A phenylalanine on a strand of a Photobacterium heat-shock protein lies at the centre of this site, with hydrophobic side chains beside it and mostly acidic ones around them. The binder is a nanobody, numbered sequentially along its chain. Nothing here is measured: structures and outcomes alike are computational predictions.

Target: MKKNKFCILAMLALPLTGCFSNQHLLSESDQYVGEWVLEGGISIPGITKRQPGMIIEEDLGVAGFTGCNLFKGKVNLDDSAVNFTLPIMTHKMCLPEIVEQEQNIMNVLRHATNIEVVNETLVVDSGDRFLIFEKANKHI

Starting nanobody: QLQLVESGGGLVQAGGSMRLSCAASGSIANDLIGWHRQAPGKQRELVAAIFLKFTSYDDSVKGRFTISRDNTKNTVYLQMNSLKVEDTAVYYCARIAISRGGPYYWGQGTQVTVSS

A model of the two together, with the target as the first chain:
């Protein structure tokens, strides 16, 4: 059986290329999943201790808090393109600075064009503005 | 300890250009850096910010100002074009460490005066 070079060469080259593509795609999705706390977010002590932020779930469902209102929807992540659809939101009234934060969060999320994770930091970018989130951790 | 030093301010005629520099004493490659300004009698306001490749601009300066970074020099720049009298302010460079509860670091400020 001197012709076994065909088996080694053909089988190793093709399957590895395909597996590479699938693993890369899954890896990119998983990095966005988790609880994300807004960097520099404001909350009002005595009313709520909940920090502004959002949870991105494994099915890409989104649930979040602006510092004033709760919001819910989903995110579509397609080849590094991003699209948040956030149709559900409560309608509480809040102090002006919290309302301004809410407007900024919702504007950036709803107009997001790019999303990136670097060292457990999530950046959501709308082109002319961005939000920075830190991954929620257990304290040591 | 990280230090931020602003430079490049001065007097310029309306319609002119000026570039501000914010030199850091250490690496800022993974930091949120912003330019803020405070006009006389006004609140300090964010003008532009940079984090990694992402940039953000106040509407009043969009299209006229450009923030950029040179990580080999640990320096952030603000290129200001088509300057207006209302751009007159003290300009501050600020850094926020990208970590939960990280401190704010501010520079001393550089005066920009736009004459008509």
């Amino acid at each position: 059986m001197k012709k076994n070079k065909f088996c080694i060469l053909a089988m190793l080259a093709l399957p590895l290329t395909g597996c590479f593509s699938n693993q890369h795609l899954l890896s990119e999705s998983d990095q966005y999943v988790g609880e994300w706390v807004l960097e520099g977010g404001i909350s009002i002590p005595g009313i709520t201790k909940r920090q502004p932020g959002m949870i991105i779930e494994e099915d890409l469902g989104v649930a979040g808090f602006t510092g004033c209102n709760l919001f819910k929807g989903k995110v579509n992540l397609d080849d590094s393109a991003v699209n948040f659809t956030l149709p559900i939101m409560t309608h509480k009234m809040c102090l002006p600075e919290i309302v301004e934060q809410e407007q900024n969060i919702m504007n950036v999320l709803r107009h997001a064009t790019n999303i990136e994770v670097v060292n457990e930091t999530l950046v959501v970018d709308s082109g002319d503005r961005f939000l920075i989130f830190e991954k929620a951790n257990k304290h040591i | 300890q990280l230090q931020l030093v602003e430079s490049g301010g001065g007097l310029v005629q309306a319609g002119g250009s000026m570039r501000l520099s914010c030199a850091a004493s250490g690496s800022i490659a993974n930091d949120l850096i912003g330019w803020h300004r405070q006009a006389p009698g006004k609140q300090r306001e964010l003008v532009a910010a940079i984090f990694l490749k992402f940039t953000s601009y106040d509407d009043s300066v969009k299209g006229r100002f450009t923030i950029s970074r040179d990580n080999t020099k640990n320096t952030v720049y603000l290129q200001m074009n088509s300057l207006k009298v209302e751009d007159t302010a003290v300009y501050y460079c600020a850094r926020i460490a990208i970590s939960r509860g990280g401190p704010y670091y501010w520079g001393q400020g550089t005066q920009v005066t736009v004459s008509s």

Initially, binder Leu32 in CDR1 and Phe51, Phe54 and Ser56 in CDR2 surround that phenylalanine, target Phe130. Each mutant is made from the best binder so far, the template, and compared with it.

Is L32Y+A49V+F54R expected to give the target a stronger partner?

Prediction: No, a weaker one. Binder Leu32 and Phe54 normally cover target Phe130, which Ala49 only grazes, but the mutant cannot be placed reliably. Putting a charge against hydrophobic surface may be costly, though no edit is tested alone.

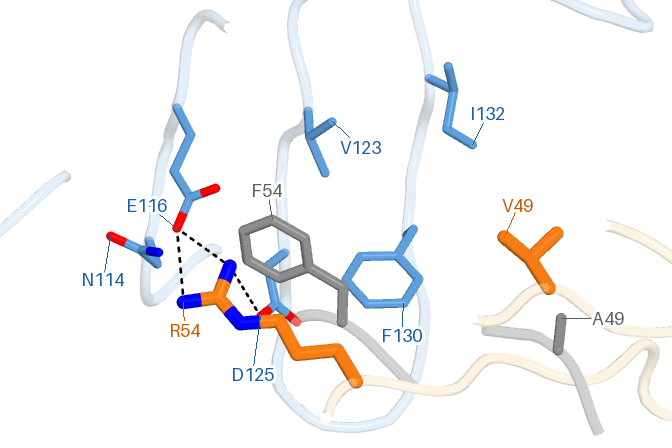
F54R and A49V near target Val123 and Phe130, with old side chains gray, new ones orange and target residues blue. Only one of the repeated predictions is pictured each time, with dashes for its possible hydrogen bonds; the text goes by what most predictions agree on, which may be fewer bonds.

Does S99P help, hurt or do neither?

Prediction: It helps greatly and becomes the template. Serine in CDR3 hardly reaches target Glu134, whereas proline rests against it, and its ring may also steady the loop. Elsewhere, binder Tyr57 gains a backbone hydrogen bond to target Arg129, and binder Asp59 no longer crowds the like-charged target Asp128.

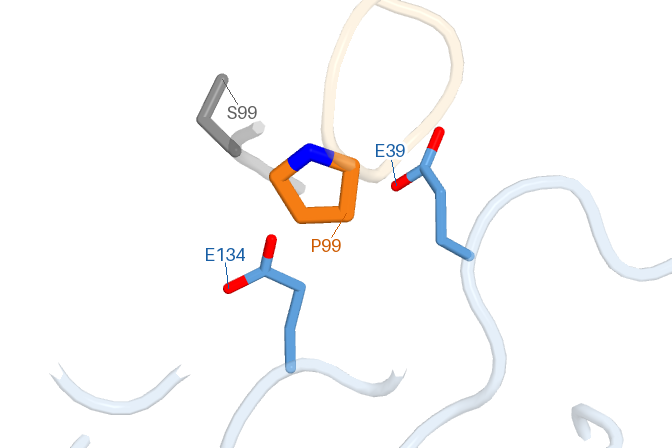
S99P beside target Glu39 and Glu134.

Does S56Q+P99T disrupt association with the target?

Prediction: Yes, association suffers. Gln56 hydrogen-bonds to the backbone of target Phe130, and Thr99 still meets target Glu134. Binder Ile98 gains a backbone hydrogen bond to target Glu39, while Tyr57 loses its bond to Arg129. Giving up proline's rigidity may outweigh the gains.

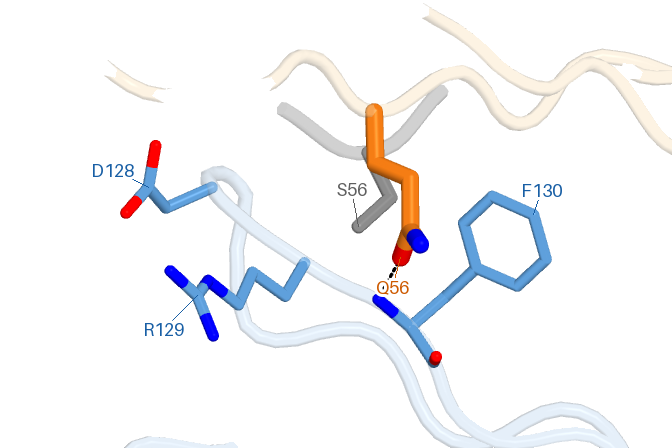
S56Q beside target Asp128, Arg129 and Phe130.

What does I50V+T55V+S56W do to complex formation?

Prediction: It is strongly disfavoured. Within CDR2, position 50 loses a faint contact with target Phe130, and 55 remains marginal. Trp56 lies against target Arg129 and Phe130 as serine does, but binder Tyr57 loses its bond to Arg129. Perhaps the large ring fits poorly here.

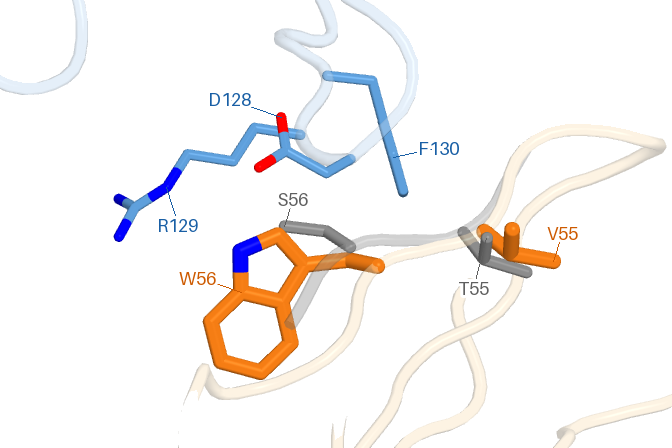
S56W and T55V near target Asp128, Arg129 and Phe130.

Is D58W predicted to be the better binder?

Prediction: No, far worse. Tryptophan turns a glancing CDR2 contact with target Arg129 into a close one, while binder Ser56 loses touch with that arginine. Added bulk, or removing an acid near a positive charge, could be responsible.

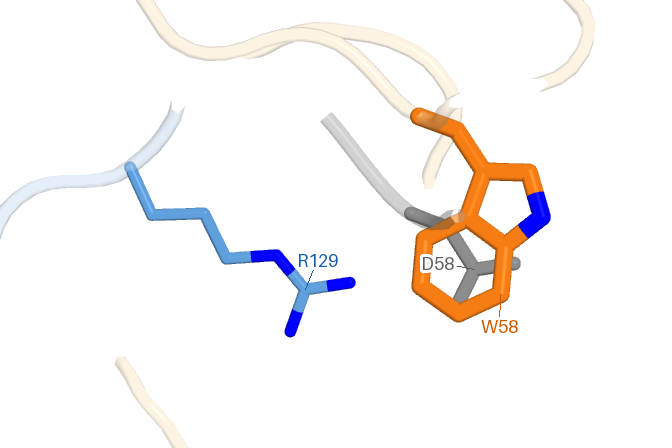
D58W beside target Arg129.

Would you expect F54V to make a stronger partner?

Prediction: No, a much weaker one, with no dependable binding arrangement. The template's ring spans target Glu116, Val123, Asp125 and Phe130. Valine is also hydrophobic, so this single edit suggests that reach and a flat face matter too.

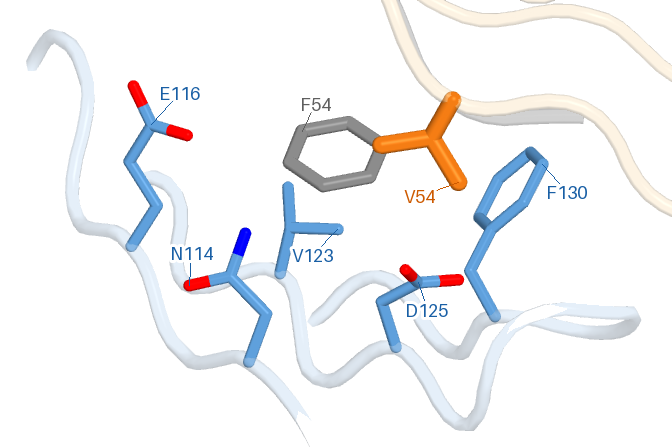
F54V, laid onto the template's pose, near target Glu116, Val123, Asp125 and Phe130.

How would you rate F51Y+S56Q+A97G: helpful, harmful or neutral?

Prediction: Helpful, and all three edits enter the template. Tyr51 keeps the ring contacts with target Val123, Phe130 and Ile132 while hydrogen-bonding to Thr121. Gln56 bonds to the backbone of target Phe130, and Gly97 in CDR3 only skims the surface. Since S56Q also appears in a losing mutant, its own contribution is unsettled.

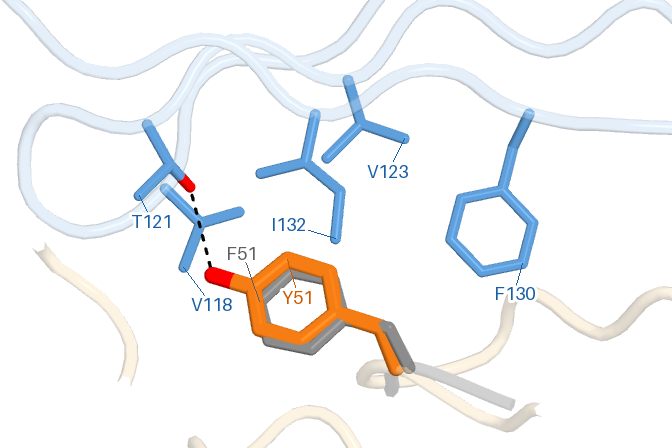
F51Y among target Thr121, Val123, Phe130 and Ile132.

Does F54N+T55M+R100M interfere with association?

Prediction: Yes, severely, and the mutant's placement is uncertain. Binder Thr55 has little contact to lose, but the other edits remove the ring at 54 and the CDR3 salt bridge from Arg100 to target Glu134. Either loss could plausibly do the damage.

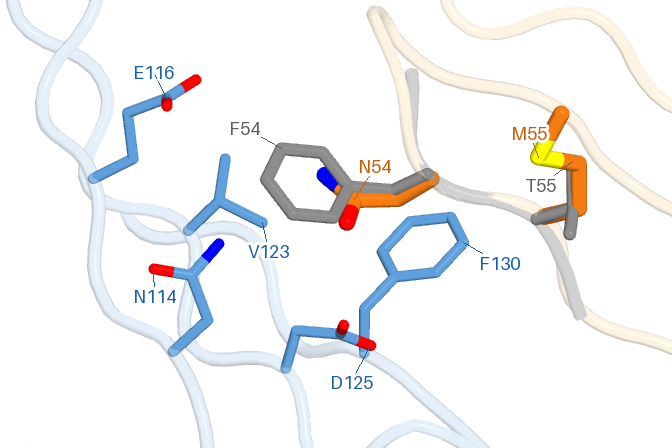
F54N and T55M, laid onto the template's pose, near target Val123 and Phe130.

How does G97A+P99V affect complex formation?

Prediction: It is heavily disfavoured. Position 97 stays at the fringe near target Glu39, while valine only brushes target Glu134, where proline sits snugly. Glycine and proline both have unusual backbone preferences, so replacing them may also reshape CDR3.

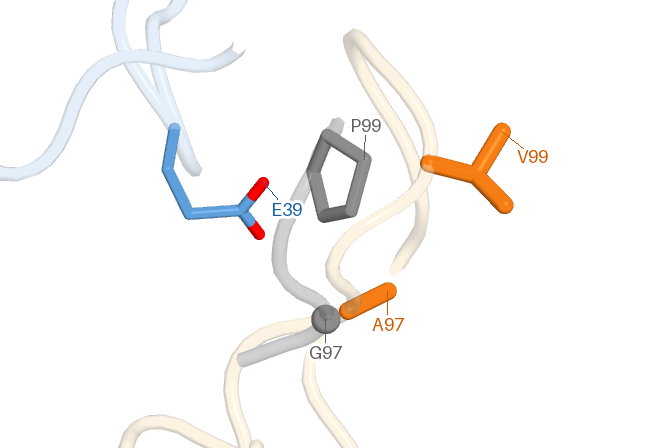
P99V and G97A near target Glu39, with the old binder laid onto the new pose.

Does L32V+Q56Y come out as the better predicted binder?

Prediction: No, much worse. The shorter Val32 loses target Phe130 and scarcely reaches Ile132. Tyr56 leans on target Arg129 and Phe130 without glutamine's hydrogen bond, and binder Pro99 slips from target Glu134. Both edits may contribute.

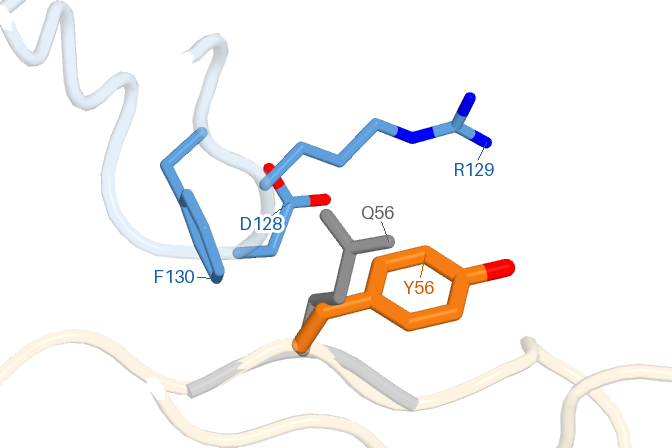
Q56Y beside target Asp128, Arg129 and Phe130.

Should we expect a stronger partner from L52I+K53G?

Prediction: No, a far weaker one. In the template's CDR2, Leu52 nestles against target Val118 and Lys53 forms a salt bridge with target Glu116. The mutant yields no trustworthy complex, so altered branching, lost charge and a looser backbone remain only possible causes.

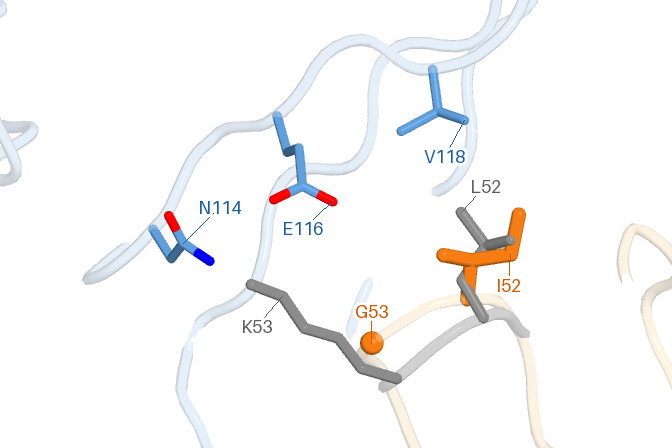
L52I and K53G, laid onto the template's pose, near target Glu116 and Val118.

Is R100F a help, a hindrance or neutral?

Prediction: A hindrance. Arginine holds target Glu134 through a salt bridge and a backbone hydrogen bond. Phenylalanine instead settles against target Asn119 and Glu120, and binder Pro99 also loses its packing with Glu134. This acidic edge seems to prefer a positive side chain.

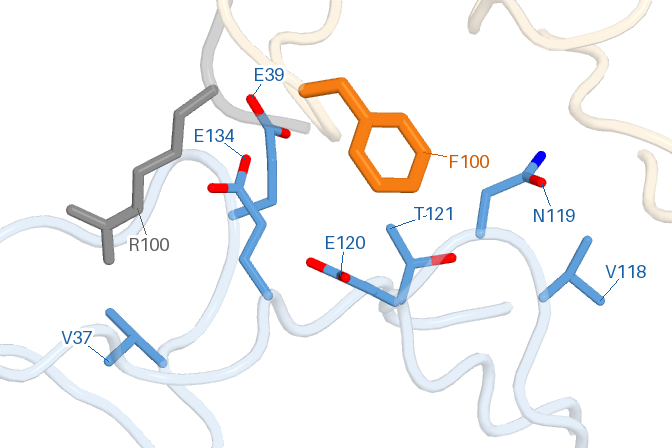
R100F near target Asn119, Glu120 and Glu134.

Is association disrupted by P99M+R100G?

Prediction: Yes, badly. Met99 makes only slight contact with target Glu134, and Gly100 has no lasting contact at all. Releasing this CDR3 grip probably explains the drop, though the edits cannot be separated.

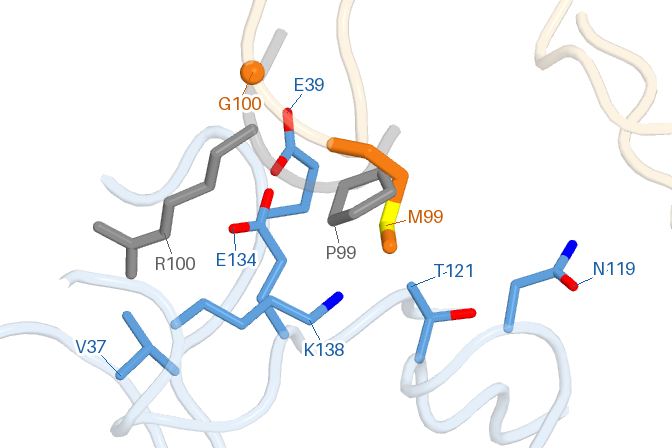
P99M and R100G near target Asn119, Thr121 and Glu134.

What happens to complex formation with F54Y+I96K?

Prediction: It is favoured, and this mutant becomes the template. Tyr54 retains packing with target Val123, Asp125 and Phe130 and adds hydrogen bonds to Asn114 and Glu116. In CDR3, Lys96 forms a salt bridge with target Glu39, which isoleucine merely grazes. Binder Pro99 also gains target Asn119 and Thr121, and binder Arg100 pairs with target Glu120. Both edits look complementary, but neither can claim the credit alone.

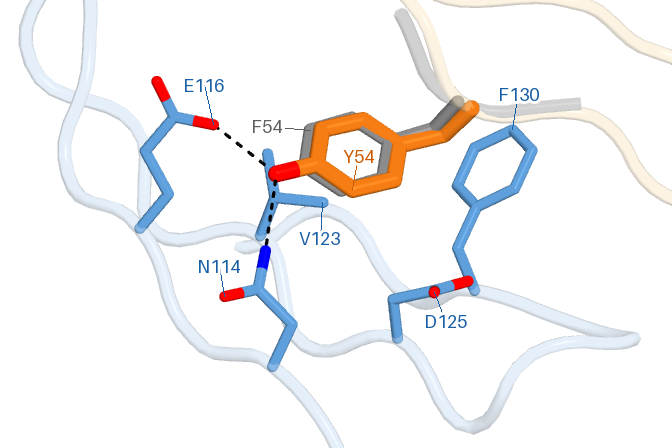
F54Y among target Asn114, Glu116, Val123 and Phe130.

Is Y51F predicted to bind better?

Prediction: No, comparably, so the template keeps tyrosine. Phenylalanine trades the hydrogen bond to target Thr121 for packing and preserves the other ring contacts, although binder Pro99 loses target Asn119 and Thr121. The ring apparently matters more than its hydroxyl.

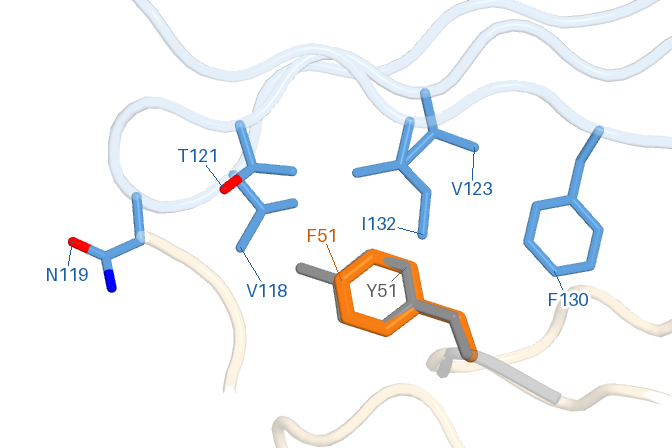
Y51F among target Thr121, Val123, Phe130 and Ile132.

The best design of the series carries F51Y+F54Y+S56Q+I96K+A97G+S99P. It ranks far above the start, with a confidently predicted interface.

Final nanobody: QLQLVESGGGLVQAGGSMRLSCAASGSIANDLIGWHRQAPGKQRELVAAIYLKYTQYDDSVKGRFTISRDNTKNTVYLQMNSLKVEDTAVYYCARKGIPRGGPYYWGQGTQVTVSS

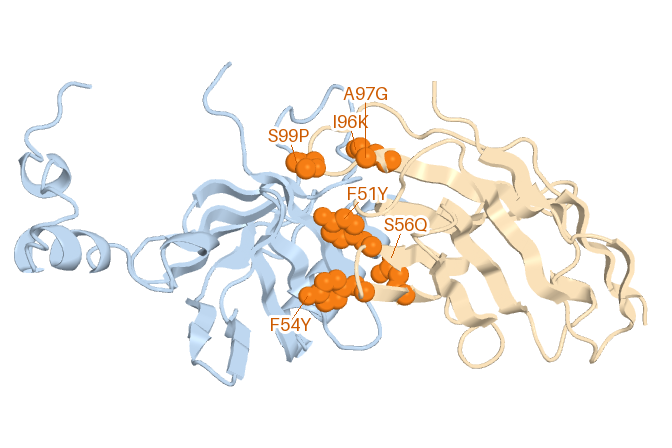
The final complex, with the target pale blue, the binder pale orange and side chains that differ from the start as orange spheres.

So what does this target want? The predictions favour hydrophobic cover over its Val118, Val123, Phe130 and Ile132, supplied by binder leucines at 32 and 52 and aromatic rings at 51 and 54. Either phenylalanine or tyrosine serves at 51, while tyrosine at 54 and glutamine at 56 can reach polar partners. In CDR3, they favour proline at 99 and positive side chains at 96 and 100, facing target Glu39, Glu120 and Glu134.

Single edits give the clearest support for the binder's ring at 54, Pro99 and Arg100; most other preferences rest on combined edits. The predictions argue against replacing those features, against tryptophan at 58 and, less certainly, against bulky rings at 56 or a shorter side chain at 32.